# Mutating a minibinder against a dynein-related AAA domain

The target surface covered by this binder is a patch of helices and loops, where a run of glutamates lies beside leucine, valine and proline side chains. It belongs to an ATPase dynein-related AAA domain-containing protein from Negativicutes. None of these binders has been made or tested, so all structures and outcomes are computed predictions.

Target sequence: MPVTVQRVVETIREVEQGIEKLLLLVGGPGSGKSKVMRELAALQGWEYLDCRELMTEELLELVPKARAQEAPAIAGRVLGAKQAEVILLDGIQVLFAPVMHLEPLDLLRQLSQKFCIIAAWPGEVAGGKLVLAQTGRATPREYPLDRIRTIELD

Starting binder, 89 residues: NEEEEEEDEDWEQFLDILDFIMFRRFKEFFKNFGETGKSGSHDALKDFLKDLFDLILKMVKKNFPGKDSEDVKRKIKRRIKKAAKKFEQ

Predicted complex (target, then binder):
């Protein structure tokens, strides 16, 4: 078992005991986030989900101002349908797109009270904050790290 | 200006998200079609394409209500055709 995969498996056993069962696998493009997640799915039998292929349709069928209020129920149904011990959530950058009108980190923390989630965070940890990688001309976004557990990939 | 450039960028990101939705819908359609493998597939494809176009227009109306021109509809039709080519070969 690769060292990174072993570290994730060990860490999630601690994380799943908490109130917010959220672990972020942090890395930029080419860091191997998706590879690690697919390896975890294969080795542990955990459920791999890609937000780019799920949830966006149902969210975009709502008007923007209703979306943040309904997103927990929508995402909860998507995650709950899998009945998995651990959810491996990839492609979350799509939820941060301005058109989605969401607060995705808040959403993940809320969902993690019910589901055990390992999410791929596209970016880095810098200065004690979560930094979201941006494309185009957008200014990089920073989010409070709080006590969220992270594993950083090189 | 800056506000107009951000709105154009948002629209382009939205179209990229729509491309993922289109691809997923085509993938599901042809998976189910391959499982049934029956005649009448031309009518089923026509109905599918009409339903997909209507869905996308509904999402455009809700997210970018100012994007209701015939030029936008043609752009959407072109993207649907482009996505479909991946499955015609």
């Amino acid at each position: 078992m690769p060292v990174t995969v072993q570290r994730v498996v060990e860490t999630i056993r601690e994380v799943e005991q908490g109130i917010e069962k959220l672990l972020l696998l942090v890395g930029g493009p080419g860091s191997g986030k998706s590879k690690v997640m697919r390896e975890l799915a294969a080795l542990q039998g955990w459920e791999y989900l890609d937000c780019r292929e799920l949830m966006t349709e149902e969210l975009l069928e709502l008007v923007p101002k209703a979306r943040a209020q309904e997103a927990p129920a929508i995402a909860g149904r998507v995650l709950g349908a899998k009945q998995a011990e651990v959810i491996l959530l990839d492609g979350i950058q799509v939820l941060f797109a301005p058109v989605m009108h969401l607060e995705p980190l808040d959403l993940l923390r809320q969902l993690s009270q019910k589901f055990c989630i390992i999410a791929a965070w596209p970016g880095e940890v810098a200065g004690g904050k979560l930094v979201l990688a941006q494309t185009g001309r957008a200014t990089p976004r920073e989010y409070p790290l709080d006590r969220i557990r992270t594993i950083e990939l090189d | 200006n800056e506000e107009e450039e951000e709105e154009d960028e948002d629209w382009e990101q939205f179209l990229d998200i729509l491309d993922f939705i289109m691809f997923r819908r085509f993938k599901e359609f042809f998976k189910n079609f391959g499982e049934t493998g029956k005649s009448g597939s031309h009518d089923a494809l026509k109905d599918f394409l009409k339903d997909l176009f209507d869905l996308i227009l509904k999402m455009v109306k809700k997210n970018f209500p100012g994007k209701d021109s015939e030029d936008v509809k043609r752009k959407i039709k072109r993207r649907i055709k482009k996505a479909a080519k991946k499955f015609e070969q």

The binder meets this patch with helix 1, helix 2 and a loop. Each variant is made from, and compared with, the best design so far, called the parent sequence. Mutations are always in the binder.

Variant 1. Phe20Tyr changes a helix 1 ring resting on target Arg52, and Leu55Arg a helix 2 residue against target Glu57 and Glu61. The variant is a stronger predicted binder and becomes the parent sequence. Tyr20 keeps the old contact, while Arg55 forms a salt bridge with Glu61. Matching that charge probably helps, though neither mutation is tried alone here.

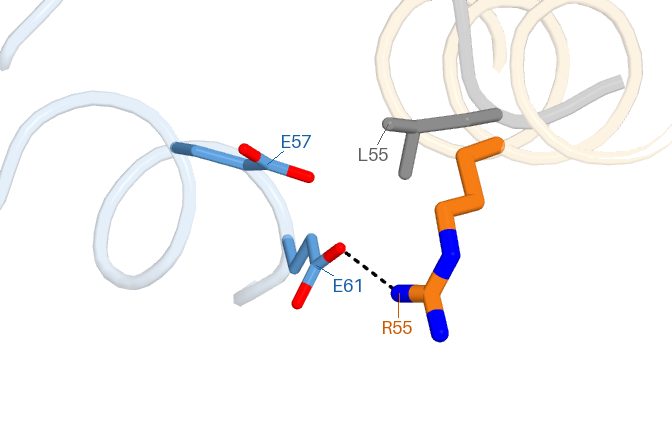
Leu55Arg beside target Glu57 and Glu61, with the old side chain gray, the new one orange and target residues blue. Dashes in these pictures mark polar contacts in a single prediction; the discussion ignores those that don't recur across predictions.

Variant 2. Asp10Gly, Ile21Tyr, Arg25Glu and Arg55Pro alter, respectively, light contact with target Pro98 and Val99, packing against Thr56 and Glu57, and salt bridges to Glu57 and Glu61. The model says they greatly weaken the interface. Tyr21 hydrogen-bonds to Glu57, but those bridges vanish. Glu25 likely repels Glu57, and proline may distort helix 2.

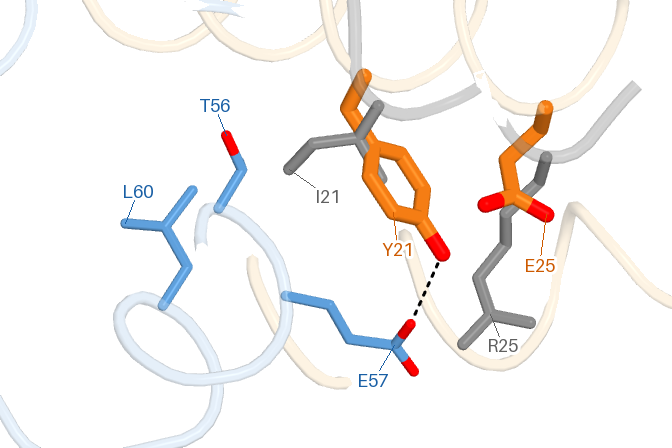
Ile21Tyr and Arg25Glu near target Thr56, Glu57 and Leu60.

Variant 3. Arg25His and Arg55Glu replace the partners of target Glu57 and Glu61, while Lys62Phe and Asn63Tyr replace helix 2 residues hydrogen-bonded to the target's backbone. Together they sharply worsen predicted binding. The binder cannot be placed reliably, so charge repulsion and crowding by the rings are only possible explanations.

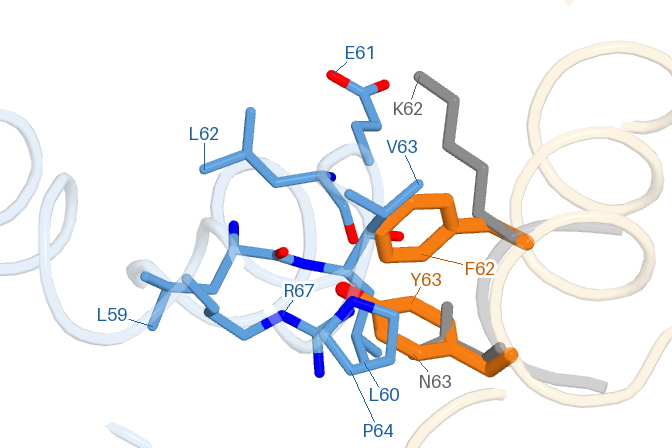
Asn63Tyr and Lys62Phe, overlaid on the parent's pose, near target Leu60, Glu61 and Arg67.

Variant 4. Phe14Tyr alters a ring against target Leu60 and Val99, while Arg24Met, Arg25His and Lys27Arg change helix 1 partners of target Glu57 and Glu53. The variant is predicted to perform far worse. Tyr14 loses Leu60, Met24 and Arg27 disengage, and His25 hydrogen-bonds to Glu57. Lost charge pairing plausibly contributes.

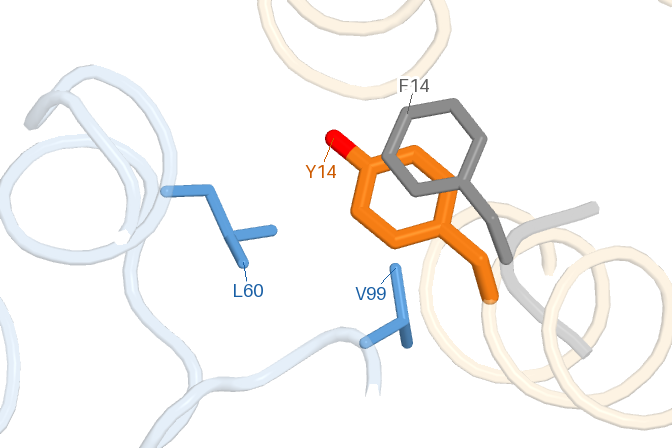
Phe14Tyr beside target Leu60 and Val99.

Variant 5. Arg24Gln and Arg25Tyr replace arginines paired with target Glu57, the first also bonded to the Glu53 backbone. The result is a much weaker predicted binder. Gln24 touches Glu53 and Tyr25 hydrogen-bonds to Glu57, while binder Lys27 loses its salt bridge. Neutral groups seem poor substitutes for positive charge here.

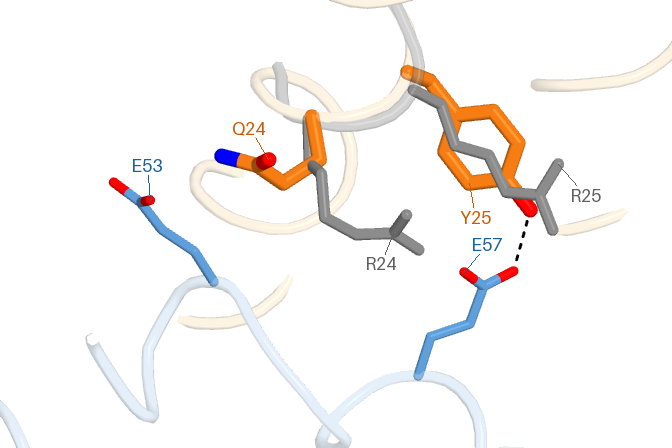
Arg24Gln and Arg25Tyr with target Glu53 and Glu57.

Variant 6. Glu9Arg and Arg25Phe change helix 1 residues paired with target Arg137 and Glu57, respectively. The modelled interface weakens. Arg9 finds no lasting partner, and Phe25 merely leans on Glu57. Either broken salt bridge could be responsible.

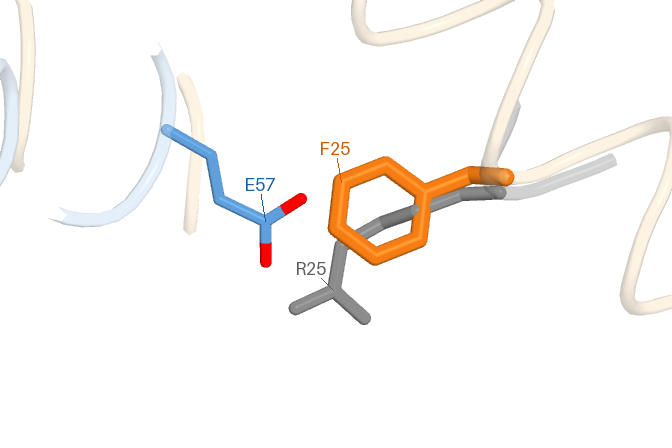
Arg25Phe beside target Glu57.

Variant 7. Gln13Trp enlarges a residue grazing target Ala97 and Pro98, and Ile21Asn replaces one against Thr56 and Glu57. Expected binding worsens. Trp13 reaches target Val94 and Ala97, and Asn21 bonds to the backbone of target Met55, but binder Arg24 loses its hydrogen bond and salt bridge, which may outweigh those gains.

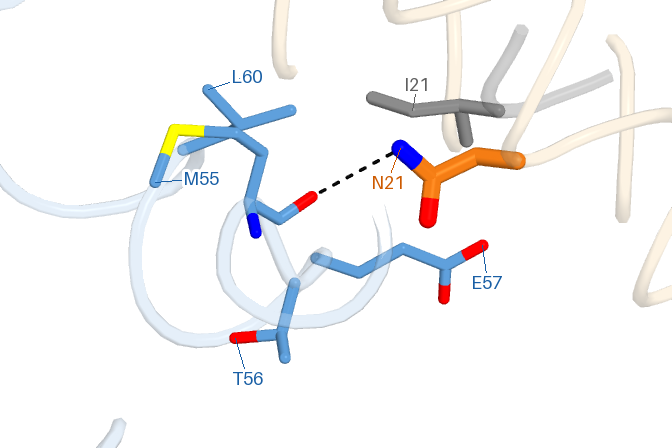
Ile21Asn among target Met55, Thr56 and Glu57.

Variant 8. Gln13Gly, Ile17Leu and the loop mutation Phe64Tyr change residues facing the target's nonpolar patch around Val94 and Val99. Met59Arg changes one against target Glu57, Leu60 and Glu61. The variant performs far worse in the model. Leu17 and Tyr64 keep their contacts, and Arg59 pairs with the glutamates as binder Arg55 loses its bridge. The arginines may compete, and glycine may loosen helix 1.

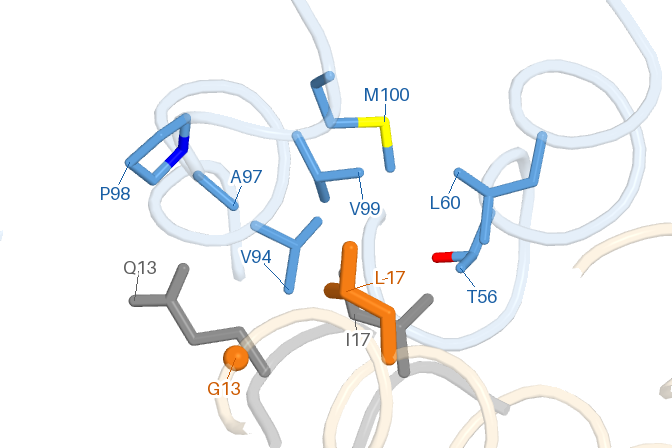
Ile17Leu and Gln13Gly near target Thr56, Val94 and Ala97.

Variant 9. Phe14Tyr and Phe64Ile alter rings touching target Val99, Tyr20Asp a ring on Arg52, and Ile21Val a contact with Thr56 and Glu57. This is a weaker predicted binder. Asp20 pairs with Arg52 and Tyr14 bonds to the target's Leu60 backbone, but Val21 loses Thr56 and Ile64 only grazes Val99. Thinner packing and the loss of binder Arg24's salt bridge may explain it.

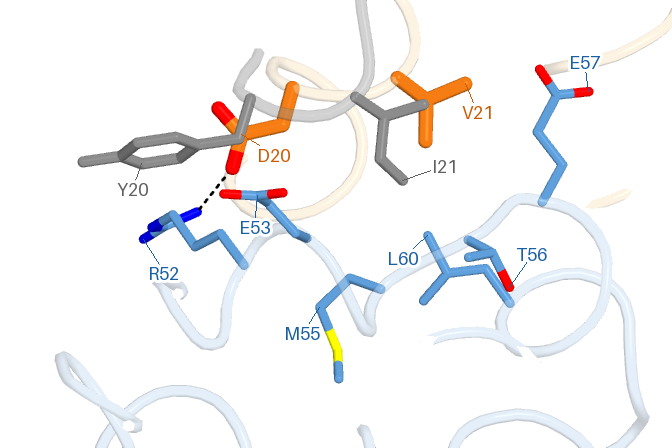
Ile21Val and Tyr20Asp near target Arg52, Thr56 and Glu57.

Variant 10. Arg25Lys, Lys27Ser and Arg55Asn change the partners of target Glu57, Glu53 and Glu61, and Lys62Arg a residue against Glu61 and Val63. The model says the interface weakens. Lys25 keeps its bridge and Arg62 its backbone bond, so the charges lost at 27 and 55 are the likelier cause.

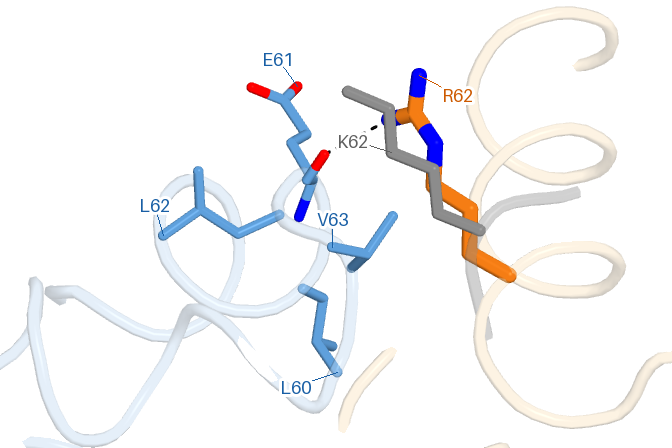
Lys62Arg beside target Glu61 and Val63.

Variant 11. Tyr20Phe restores the original ring on target Arg52, and Lys31Ala changes a helix 1 residue outside the interface. Met59Ile alters a contact with target Glu57, Leu60 and Glu61, and Lys62Val a residue bonded to the Glu61 backbone. Predicted binding improves, making this the parent sequence. Phe20 keeps Arg52, Ile59 keeps Leu60 and Glu61, and Val62 only skims the surface. The contacts do not explain the gain.

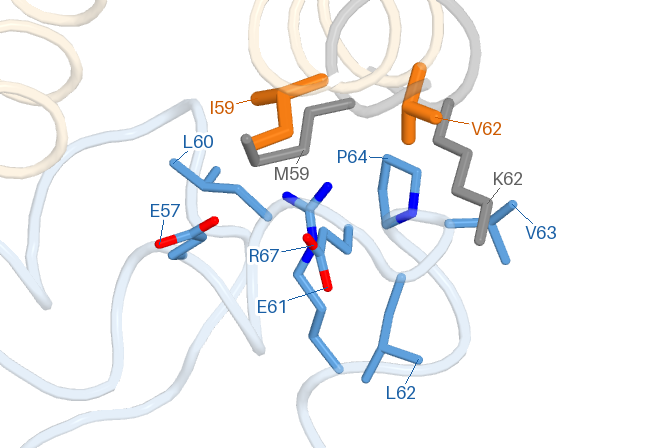
Lys62Val and Met59Ile near target Leu60, Glu61 and Val63.

Variant 12. Glu9Ala trims a residue that now just brushes target Arg137 and Ala138, and Asp10Leu replaces one against Pro98. The variant is predicted to perform on par with the parent sequence, which is retained. Ala9 disengages, and Leu10 adds target Val99 as binder Asn63 loses it, perhaps an even trade.

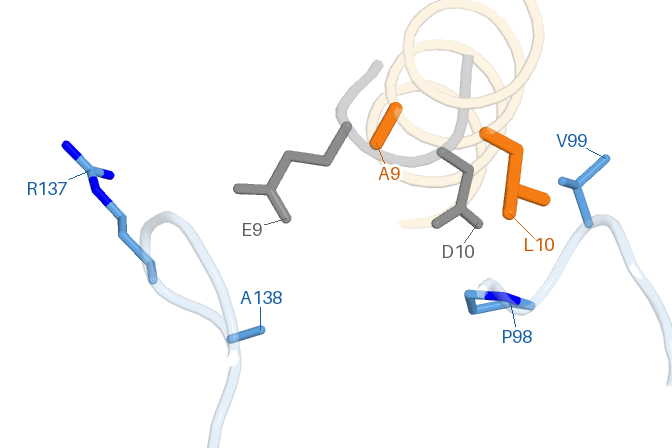
Asp10Leu and Glu9Ala with target Pro98, Val99 and Arg137.

Variant 13. Ile17Leu reshapes a residue against target Thr56 and Val94, and Arg24His replaces a partner of Glu53 and Glu57. The variant is a weaker binder in the model. Leu17 trades Thr56 for target Leu60, and His24 holds Glu53 but loses the Glu57 bridge, probably because histidine is shorter and mostly neutral.

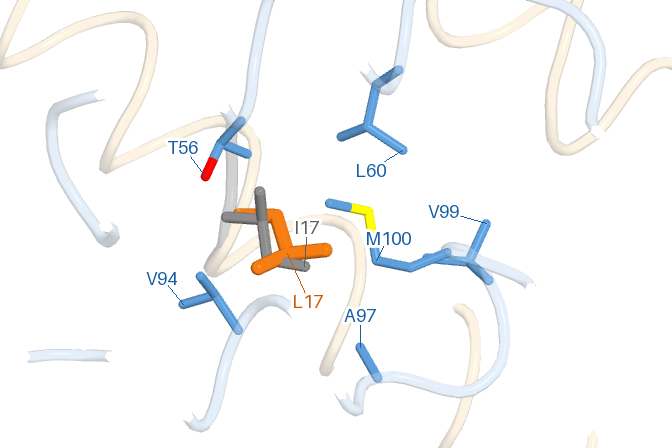
Ile17Leu among target Thr56, Leu60 and Val94.

Variant 14. Phe14Tyr adds a hydroxyl to the ring on target Leu60 and Val99, and Phe20Tyr to the ring on Arg52. The modelled interface weakens greatly. Both rings keep their partners, but binder Asp10 and Ile17 lose target Pro98 and Thr56. Since Tyr20 is tolerated in variant 1, the likelier problem is a polar group at 14 against nonpolar surface.

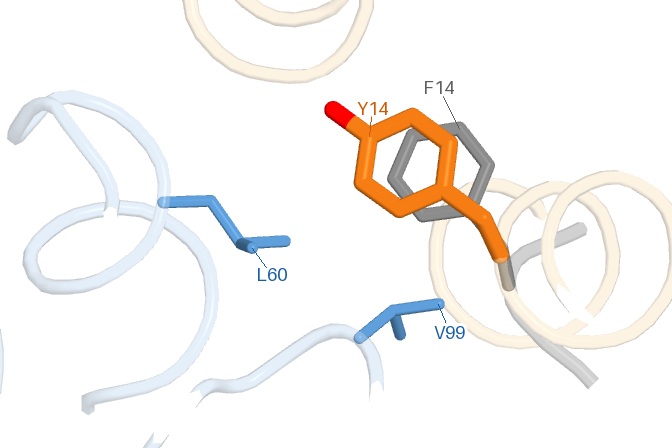
Phe14Tyr with target Leu60 and Val99.

Variant 15. Consider Asp10Asn, Phe20Tyr and Phe64Tyr, at contacts with target Pro98, Arg52 and Val99, plus Val62Arg, where valine skims the surface around Glu61. They worsen expected binding. Tyr20 gains a hydrogen bond to target Glu53 and Arg62 to the Glu61 backbone, yet binder Phe14 and Ile17 lose target Leu60 and Thr56. That packing may matter more.

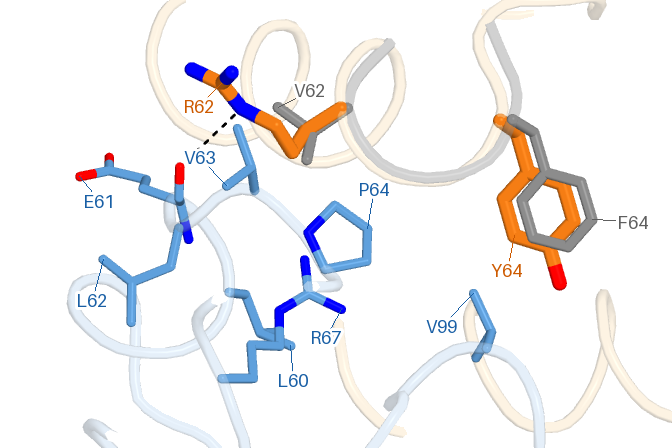
Val62Arg and Phe64Tyr near target Glu61, Val63 and Val99.

Variant 16. Ile21Val shortens a residue against target Thr56 and Glu57, and Asn63Ser one that touches Val99 and bonds to Arg67 and the Leu60 backbone. The variant is predicted to perform worse. Val21 keeps only Glu57 and Ser63 only Arg67, suggesting that the lost reach is costly in this setting.

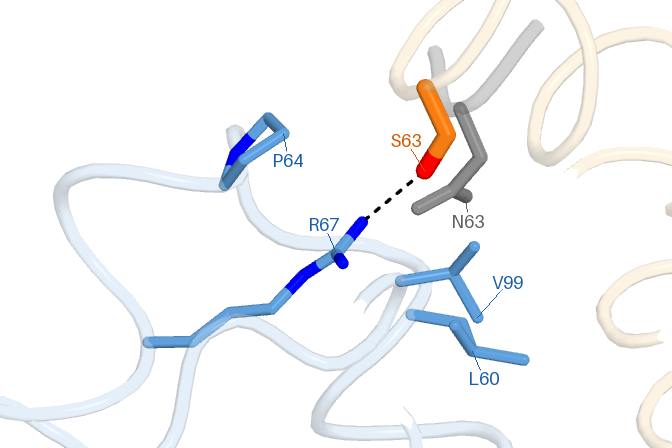
Asn63Ser beside target Leu60, Arg67 and Val99.

Variant 17. Glu9Gln, Phe20Tyr, Ile21Phe and Arg24Lys run along helix 1, from a light touch on target Arg137 to contacts with Arg52, Glu53, Thr56 and Glu57. This is a weaker computed binder. Tyr20 and Lys24 engage Glu53, but Lys24 misses Glu57, and binder Ile17 and Phe21 lose Thr56. The bulky ring may shift the helix.

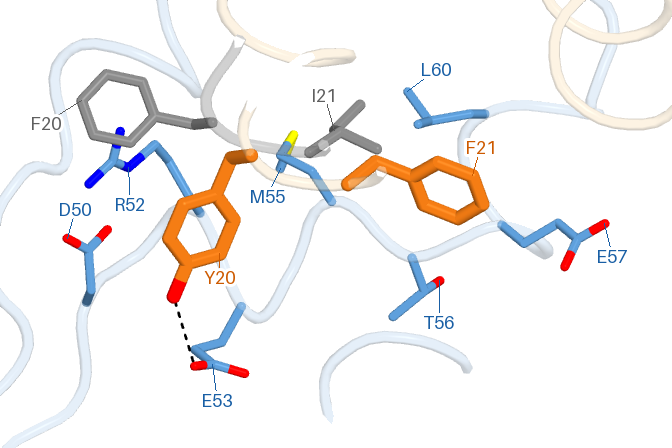
Phe20Tyr and Ile21Phe near target Arg52, Glu53, Thr56 and Glu57.

Variant 18. Ile21Val and Asn63Ser return, joined by Phe14Leu, at the contact with target Leu60 and Val99, and Lys67Met, at a loop position outside the interface. The model says binding is about unchanged, and the parent sequence stays. Val21 and Ser63 lose the same contacts as before, while Leu14 keeps Val99 and binder Ile17 moves from target Thr56 to Met55 and Leu60. That repacking may compensate, though Met67 could also contribute.

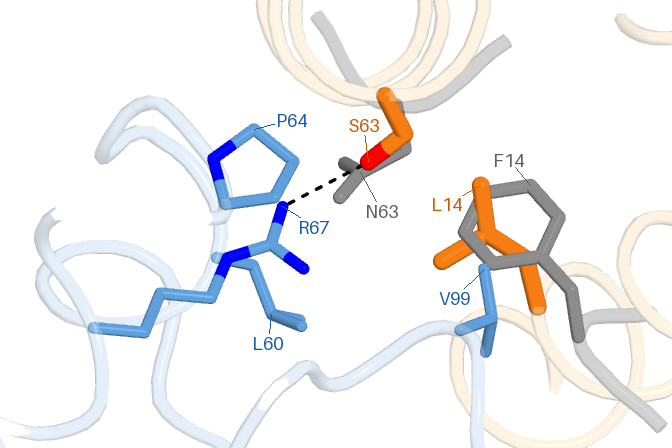
Asn63Ser and Phe14Leu with target Leu60, Arg67 and Val99.

The best design is variant 11, predicted to bind far better than the start. Its net mutations are Lys31Ala, Leu55Arg, Met59Ile and Lys62Val.

Final sequence: NEEEEEEDEDWEQFLDILDFIMFRRFKEFFANFGETGKSGSHDALKDFLKDLFDRILKIVKVNFPGKDSEDVKRKIKRRIKKAAKKFEQ

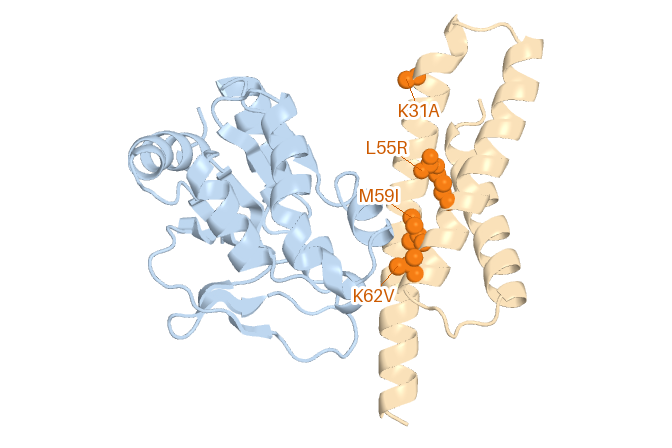
The final complex, with the target pale blue, the binder pale orange and side chains that differ from the start as orange spheres.

The predictions favor a binder that offers positive charge to the target's glutamates: Arg24 and Arg25 to Glu57, Lys27 to Glu53, and Arg55 to Glu61. Every variant replacing Arg24 or Arg25 fares worse, although always with other mutations present. Alongside these, they favor nonpolar side chains at binder Phe14, Ile17, Ile21, Ile59 and Phe64, covering target Thr56, Leu60, Val94 and Val99. A ring at binder position 20 suits target Arg52, and binder Asn63 supplies hydrogen bonds to target Arg67 and the Leu60 backbone.

The predictions argue against tyrosine at binder position 14, against neutral or acidic replacements for the bridging arginines and, less certainly, against another arginine at 59. They also discourage gaining a new hydrogen bond at the expense of existing packing or salt bridges.